Designing a nanobody against an S4 domain-containing protein

The target is an S4 domain-containing protein from Erythrobacteraceae.

Target sequence: MRIDKLLWQLRLTRSRSLAHGLVEAGHVRRNGTRVVRASQDVAIGDTLTIPLPGGVRVIELVAYPVRRGPPAEARACYRALDPHPVRGIAAGEDQPPERGHP

Starting nanobody, numbered sequentially rather than by an antibody scheme: QVKLQESGGGLVQPGGSLRLSCASSVPVSSLAVVGWYRQAPGKQRELVAGIYSIGITYYADSVKGRFTISRDDAKNTVFLQMNSLTTEDTAVYYCNALDWDGDLLVDYWGQGTQVTVSS

Co-folded model of the target and the binder:
Amino acid sequence: MRIDKLLWQLRLTRSRSLAHGLVEAGHVRRNGTRVVRASQDVAIGDTLTIPLPGGVRVIELVAYPVRRGPPAEARACYRALDPHPVRGIAAGEDQPPERGHP
Amino acid sequence: QVKLQESGGGLVQPGGSLRLSCASSVPVSSLAVVGWYRQAPGKQRELVAGIYSIGITYYADSVKGRFTISRDDAKNTVFLQMNSLTTEDTAVYYCNALDWDGDLLVDYWGQGTQVTVSS
């Protein structure tokens, strides 16, 4: 599944154009490697790292979403690997996680 | 290493306005996300607004329509224009950047600037 559609359907971005822009700007990594094309295919088991407002998101894809559905449907498709996801952006809402001051 | 320096905080009356600045040691357009957080006494730190490297913006519901985030790429500076301030906006405001440092996605924080809304 192409990464821009995937990020949008997982509710990790509010729009597909935002997902596309973040990928084309080189800010998203797949399995540690920078993704440079929004058409890059993502396989089940891949790890994605995404910079978002409120913090970094690290996810492992466990199933392909069939649509941009409710937050719980999106959450069932991936496993959050990032430390301390406070507000559940990984849960499919556009609410960023809380981060501490360094 | 990215260094961030906030300025523009202060004391203002309810209904007033302030403009916060966050100067960056690197081009702000190269940073994946730059944002403003705030922490009021006795509360958890919360995201207020953010701007992606591609120029798309984000606002917390509590500040939509009153606050505007913007950036001046030539000055390597991100701004937060705060209008229609209330006492609920009283907090320390922190600039944050999220960007790649090698293989790690890293947070960078400023030291904070106090905003106080009081009659």

Every structure and every effect on binding described here is a computational prediction, not a measurement.

1. D103E, in CDR3, leaves predicted affinity about where it was. The binder's Asp103 forms a salt bridge with target Arg29, whereas the longer glutamate only grazes that arginine despite having the same charge. Binder Trp109 also loses contact with target Arg99. Neither interaction seems essential, but with no gain, the starting design remains the parent sequence.

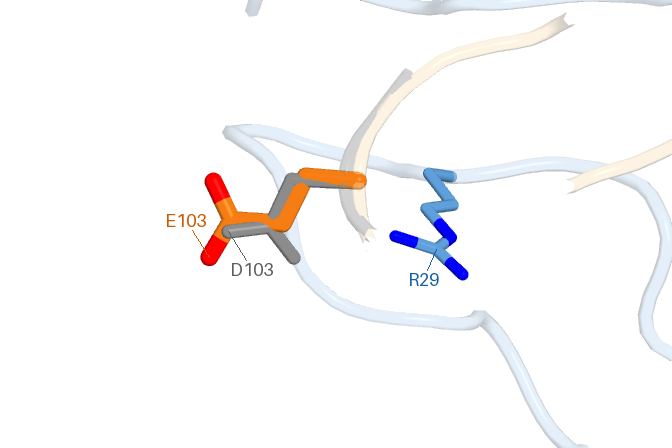
D103E beside target Arg29, with the old side chain in gray, the new one in orange and the target in blue. Only one of the repeated predictions is pictured each time, with dashes for its possible hydrogen bonds; only those that persist from model to model count as bonds in the text.

2. T57S, in CDR2, is predicted to bind about as tightly as the parent sequence. Binder Thr57 hydrogen-bonds through its backbone to target Arg14, which serine only brushes. Elsewhere, target Arg99 loses its salt bridge to binder Asp107 and its contact with binder Trp109, apparently at little cost. Threonine stays.

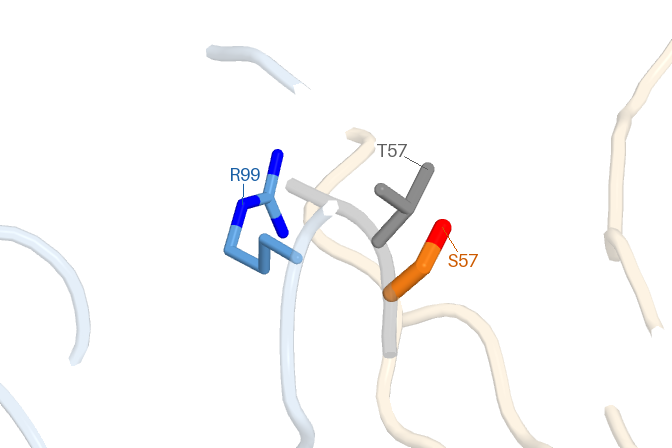
The T57S swap, shown with target Arg99.

3. With W100V, in CDR3, predicted affinity is much lower. Binder Trp100 lies against target His27, Arg29 and Thr49 and hydrogen-bonds to the His27 backbone. The valine candidate cannot be placed reliably on the target. A likely reason is that valine offers neither the broad face of the indole ring nor a side-chain hydrogen bond donor.

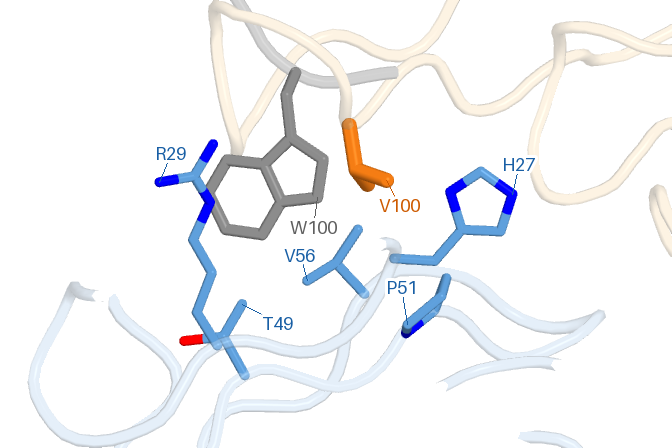
The W100V swap among target His27, Arg29, Thr49, Pro51 and Val56.

4. A32N, in CDR1, is predicted to bind far more weakly. The methyl group of binder Ala32 nestles against target His27 and Pro51, and with asparagine there, no dependable binding arrangement emerges. Plausibly, a polar amide so close to the backbone gives up water without finding good hydrogen bond partners.

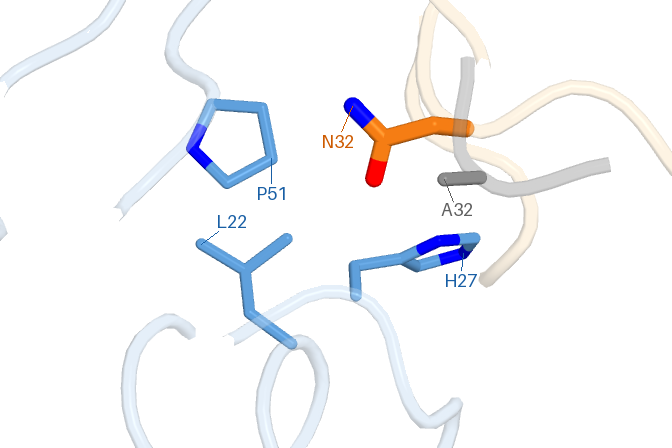
The A32N swap near target Leu22, His27 and Pro51.

5. Y52E, in CDR2, lowers predicted affinity sharply. Binder Tyr52 covers a nonpolar patch made of the target's helical Leu18 and Leu22 together with its Leu52 and Pro53. The glutamate candidate has no trustworthy modelled position, probably because it removes the aromatic ring and brings a charge to that greasy surface.

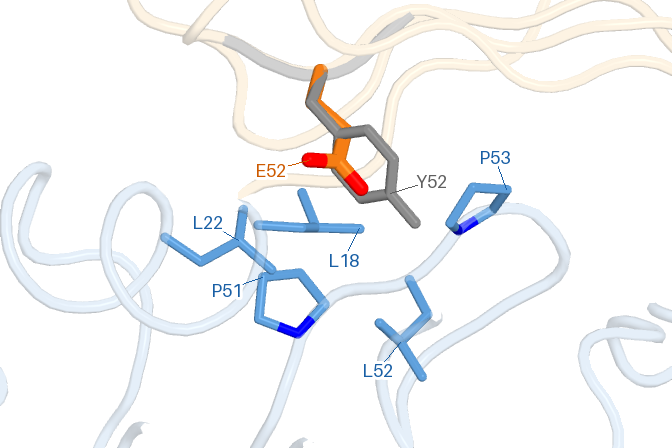
Y52E laid onto the parent sequence's pose, with target Leu18, Leu22, Pro51, Leu52 and Pro53.

6. Predicted affinity is lower for L105Y, in CDR3. Binder Leu105 makes hydrophobic contact with Pro51 and Val56 on the target's strands. How the tyrosine candidate would sit is uncertain, but its longer, stiffer side chain and polar tip may fit this spot less well than leucine does.

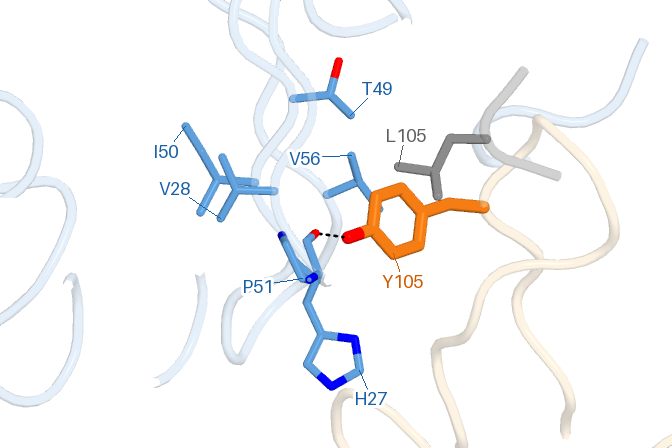
The L105Y swap with target His27, Thr49, Pro51 and Val56.

7. D107W, in CDR3, makes no real difference to predicted affinity. Binder Asp107 has a salt bridge with target Arg99, while tryptophan rests against target Gly55 and Pro96 in a shifted pose. Binder Leu98 picks up target Val56, but binder Val33 and Trp109 lose target Pro51 and Arg99, respectively. The gains and losses may cancel, and the swap is not kept.

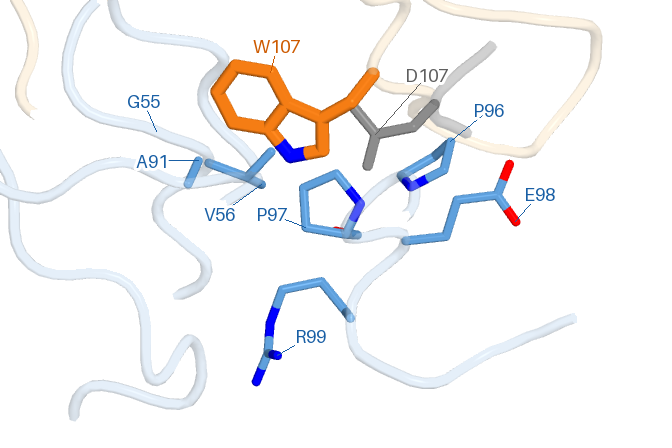
The D107W swap with target Gly55, Val56, Pro96 and Arg99.

8. D107V also leaves predicted affinity essentially unchanged. Valine gives up the salt bridge to target Arg99 and only skims target Val56. The binder shifts, and its Trp109 comes away from Arg99 too. Since an acid, a large aromatic and a small aliphatic residue fare alike, this position seems permissive. Aspartate stays.

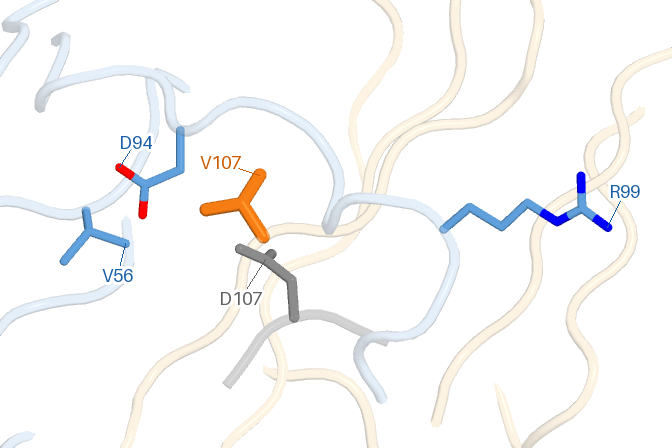
The D107V swap with target Val56, Asp94 and Arg99.

9. L104N, in CDR3, is predicted to bind more tightly. Neither leucine nor asparagine has a lasting contact with the target here. The pose moves, binder Asp107 switches its salt bridge from target Arg99 to target Arg87, and binder Trp109 leaves Arg99. These contacts do not explain the gain, though asparagine might favor a useful loop shape. L104N is carried into the parent sequence.

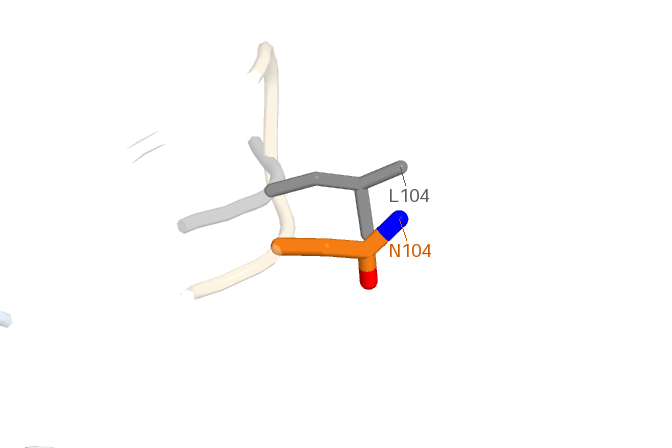
The L104N swap, with no target residue near enough to be drawn.

10. With Y58H, in CDR2, predicted affinity is much higher. Both rings lean on target Pro53, but the binder settles differently with histidine. Its framework residues Tyr37 and Leu47 gain contact with target Arg99 and Pro96, respectively, and its Asp107 returns from target Arg87 to Arg99. The smaller ring may allow a better overall seating while still reaching the proline. The parent sequence is now Y58H/L104N.

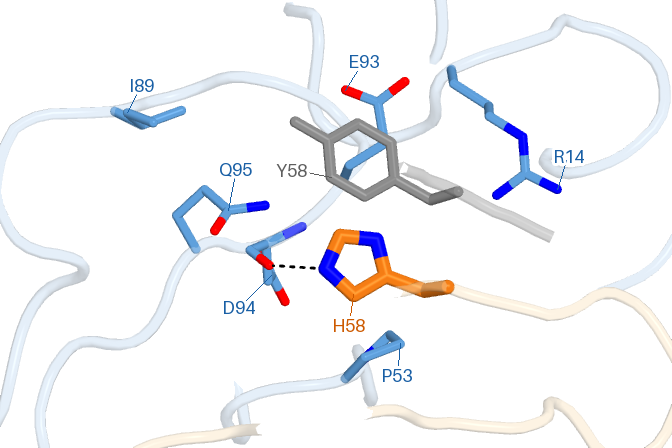
The Y58H swap with target Arg14, Pro53, Ile89, Glu93, Asp94 and Gln95.

11. H58S is predicted to bind more weakly than this parent sequence. Where histidine sits against target Pro53, serine makes only glancing contact with it and with target Arg14. Binder Leu47 also loses target Gly54. Shrinking the side chain this far appears to sacrifice useful packing, so histidine stays.

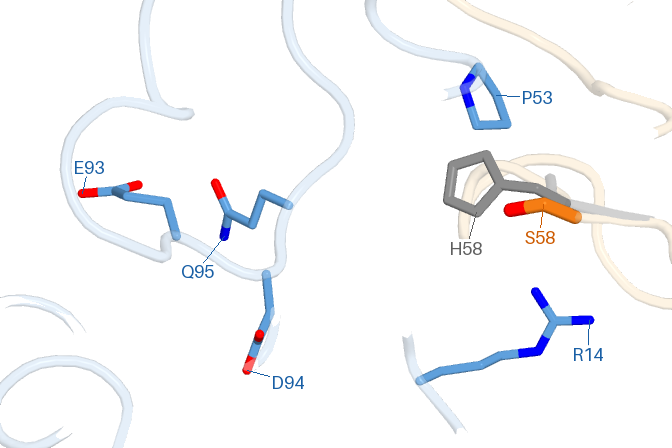
The H58S swap with target Arg14, Pro53, Glu93, Asp94 and Gln95.

12. S30T, in CDR1, gives about the same predicted affinity. Serine and threonine both lie at the fringe of the interface, scarcely reaching target His27. The pose shifts, and binder Tyr37 and Leu47 lose their packing with target Arg99 and Pro96, which suggests that those contacts alone do not account for the Y58H gain. The swap is left behind.

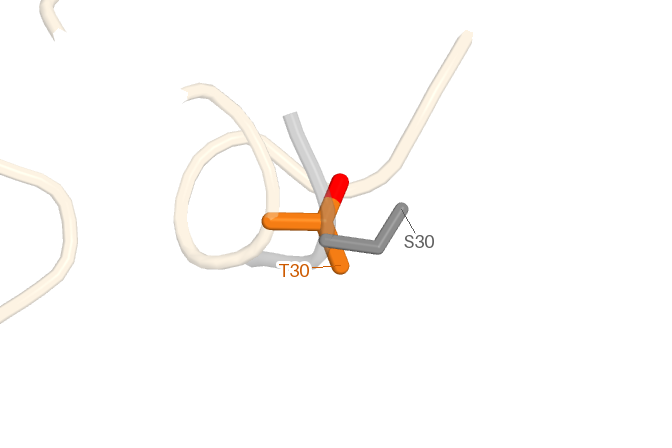
The S30T swap, with no target residue close enough to appear.

13. Y52R is predicted to bind much more weakly. The arginine candidate yields no reliable complex, so nothing visibly replaces tyrosine's contacts with target Leu18, Leu22, Leu52 and Pro53. With both charges now faring badly, the likely problem is trading an aromatic ring for a charged group on a hydrophobic patch, whatever the sign.

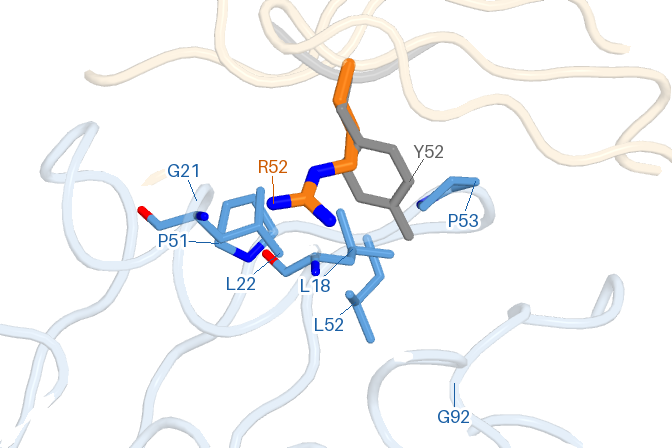
Y52R laid onto the parent sequence's pose, with target Leu18, Gly21, Leu22, Leu52 and Pro53.

14. For W100Y, predicted affinity is lower. Tyrosine preserves the hydrogen bond to the target's His27 backbone and still lies against its His27 and Arg29. However, the contact with target Thr49 goes, as does the salt bridge between binder Asp107 and target Arg99. The penalty is milder than valine's in the earlier parent sequence, consistent with a smaller aromatic donor doing part of tryptophan's job.

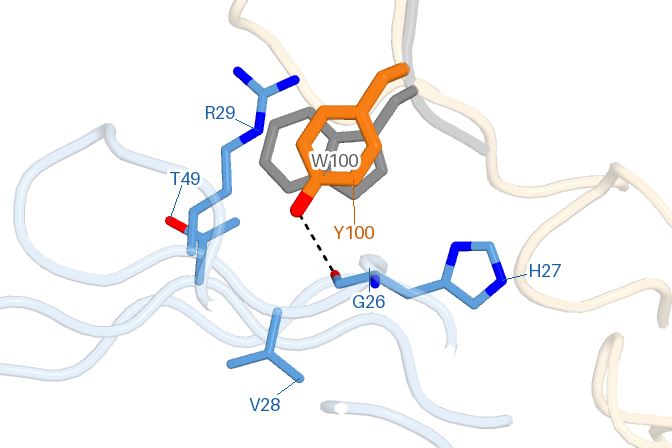
The W100Y swap with target Gly26, His27, Val28, Arg29 and Thr49.

15. I56D, in CDR2, raises predicted affinity. Aspartate touches target Leu18 as isoleucine did, and binder Leu47 loses target Pro96, so the contacts offer no clear explanation. A negative charge may suit the neighborhood of target Arg14, although no salt bridge appears. The parent sequence becomes I56D/Y58H/L104N.

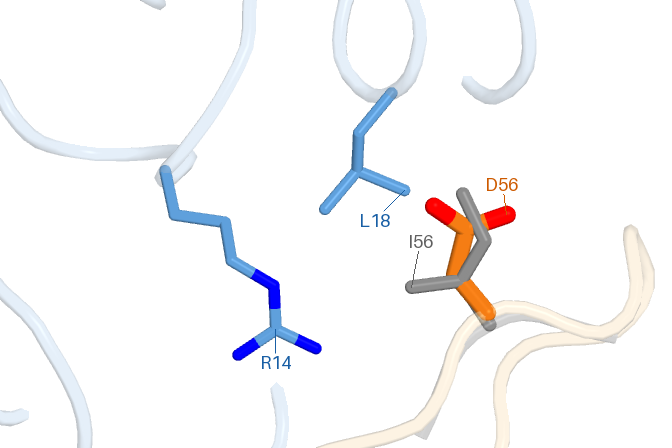
The I56D swap beside target Arg14 and Leu18.

16. L98F, in CDR3, sends predicted affinity far lower. Binder Leu98 fits against target Pro51, Gly55 and Arg99, while phenylalanine meets target Gly55 and Val56 in a displaced pose. Binder Val33, Leu47 and Trp100 lose their packing with target Pro51, Gly54 and His27, respectively. The bulkier ring seems to act as a wedge, disturbing the fit well beyond its own position.

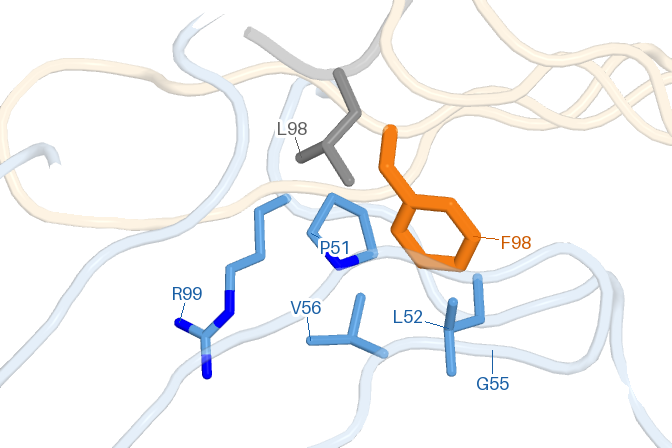
The L98F swap among target Pro51, Leu52, Gly55, Val56 and Arg99.

17. Predicted affinity holds roughly steady with D99N, in CDR3. Aspartate and asparagine each make only marginal contact with target His27, and although the pose moves, no contacts are gained or lost. The charge seems to matter little here, and the parent sequence stays as it is.

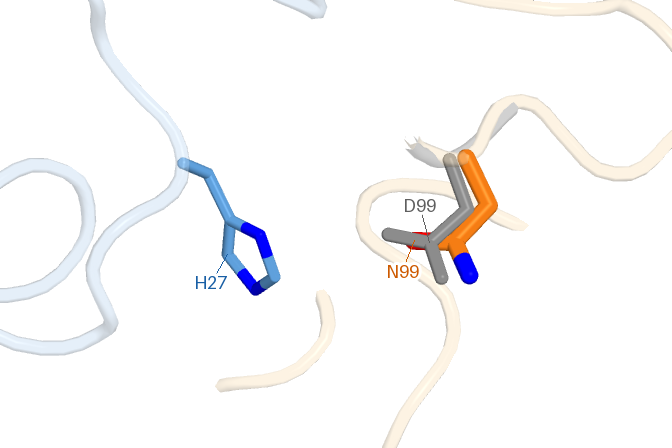
The D99N swap near target His27.

18. A32K is predicted to bind more weakly. Lysine keeps alanine's contacts with target His27 and Pro51, but its neighbors rearrange. Binder Ser53 and Trp100 lose their packing against His27 as binder Tyr52 gains it, and binder Ile54 moves from target Leu18 to Leu22. Lysine's flexible hydrocarbon stem may be easier to house than asparagine's amide, while still crowding the site. Alanine stays.

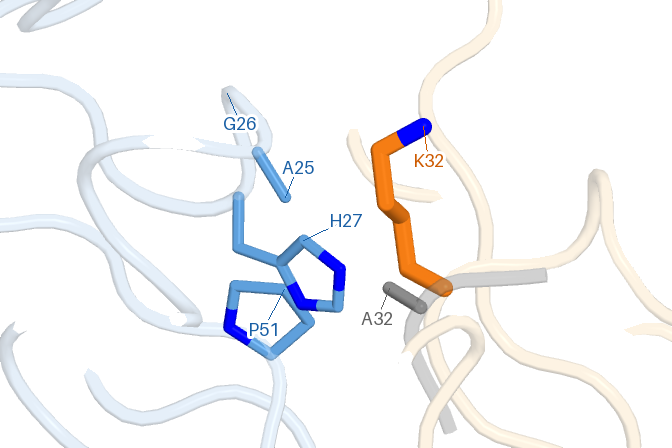
The A32K swap with target Ala25, Gly26, His27 and Pro51.

The best design overall is I56D/Y58H/L104N. It is predicted to bind much more tightly than the starting nanobody, and its interface is modelled with confidence.

Final sequence: QVKLQESGGGLVQPGGSLRLSCASSVPVSSLAVVGWYRQAPGKQRELVAGIYSIGDTHYADSVKGRFTISRDDAKNTVFLQMNSLTTEDTAVYYCNALDWDGDNLVDYWGQGTQVTVSS

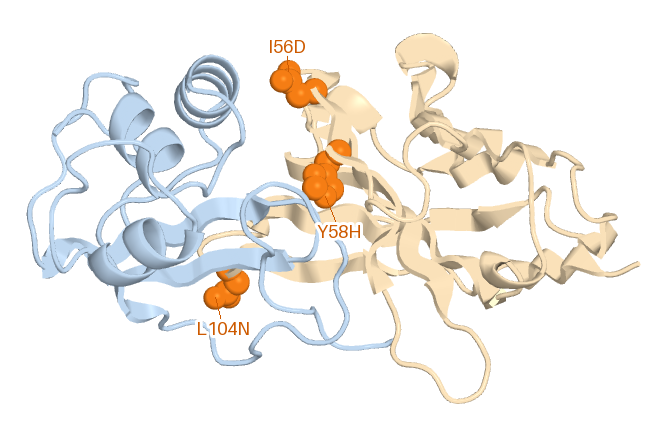
The whole final complex, with the target in pale blue, the binder in pale orange and the side chains changed by I56D/Y58H/L104N as orange spheres.

Against this target, the predictions favor a binder built around aromatic anchors. Binder Tyr52 covers the hydrophobic patch of target Leu18, Leu22, Leu52 and Pro53. Binder Trp100 spans target His27, Arg29 and Thr49 and donates a hydrogen bond to the backbone, a role that tyrosine only partly fills. Around target Pro51, the preference is for nonpolar side chains of modest size, namely alanine at binder position 32 and leucine at 98 and 105.

The predicted gains come from outside that core. Histidine at binder position 58, a compact ring against target Pro53, gives the largest. Aspartate at 56 and asparagine at 104 each improve on a hydrophobic residue, for reasons the contacts leave open. Binder positions 30, 57, 99 and 103 tolerate the conservative swaps tried, and 107 tolerates drastic ones. In the starting design at least, the salt bridges to target Arg29 and Arg99 can each be lost with little change in predicted affinity.

The predictions argue against a charge at binder position 52, a smaller side chain at 100, asparagine or lysine at 32, aromatic bulk at 98 or 105, and trimming His58 down to serine.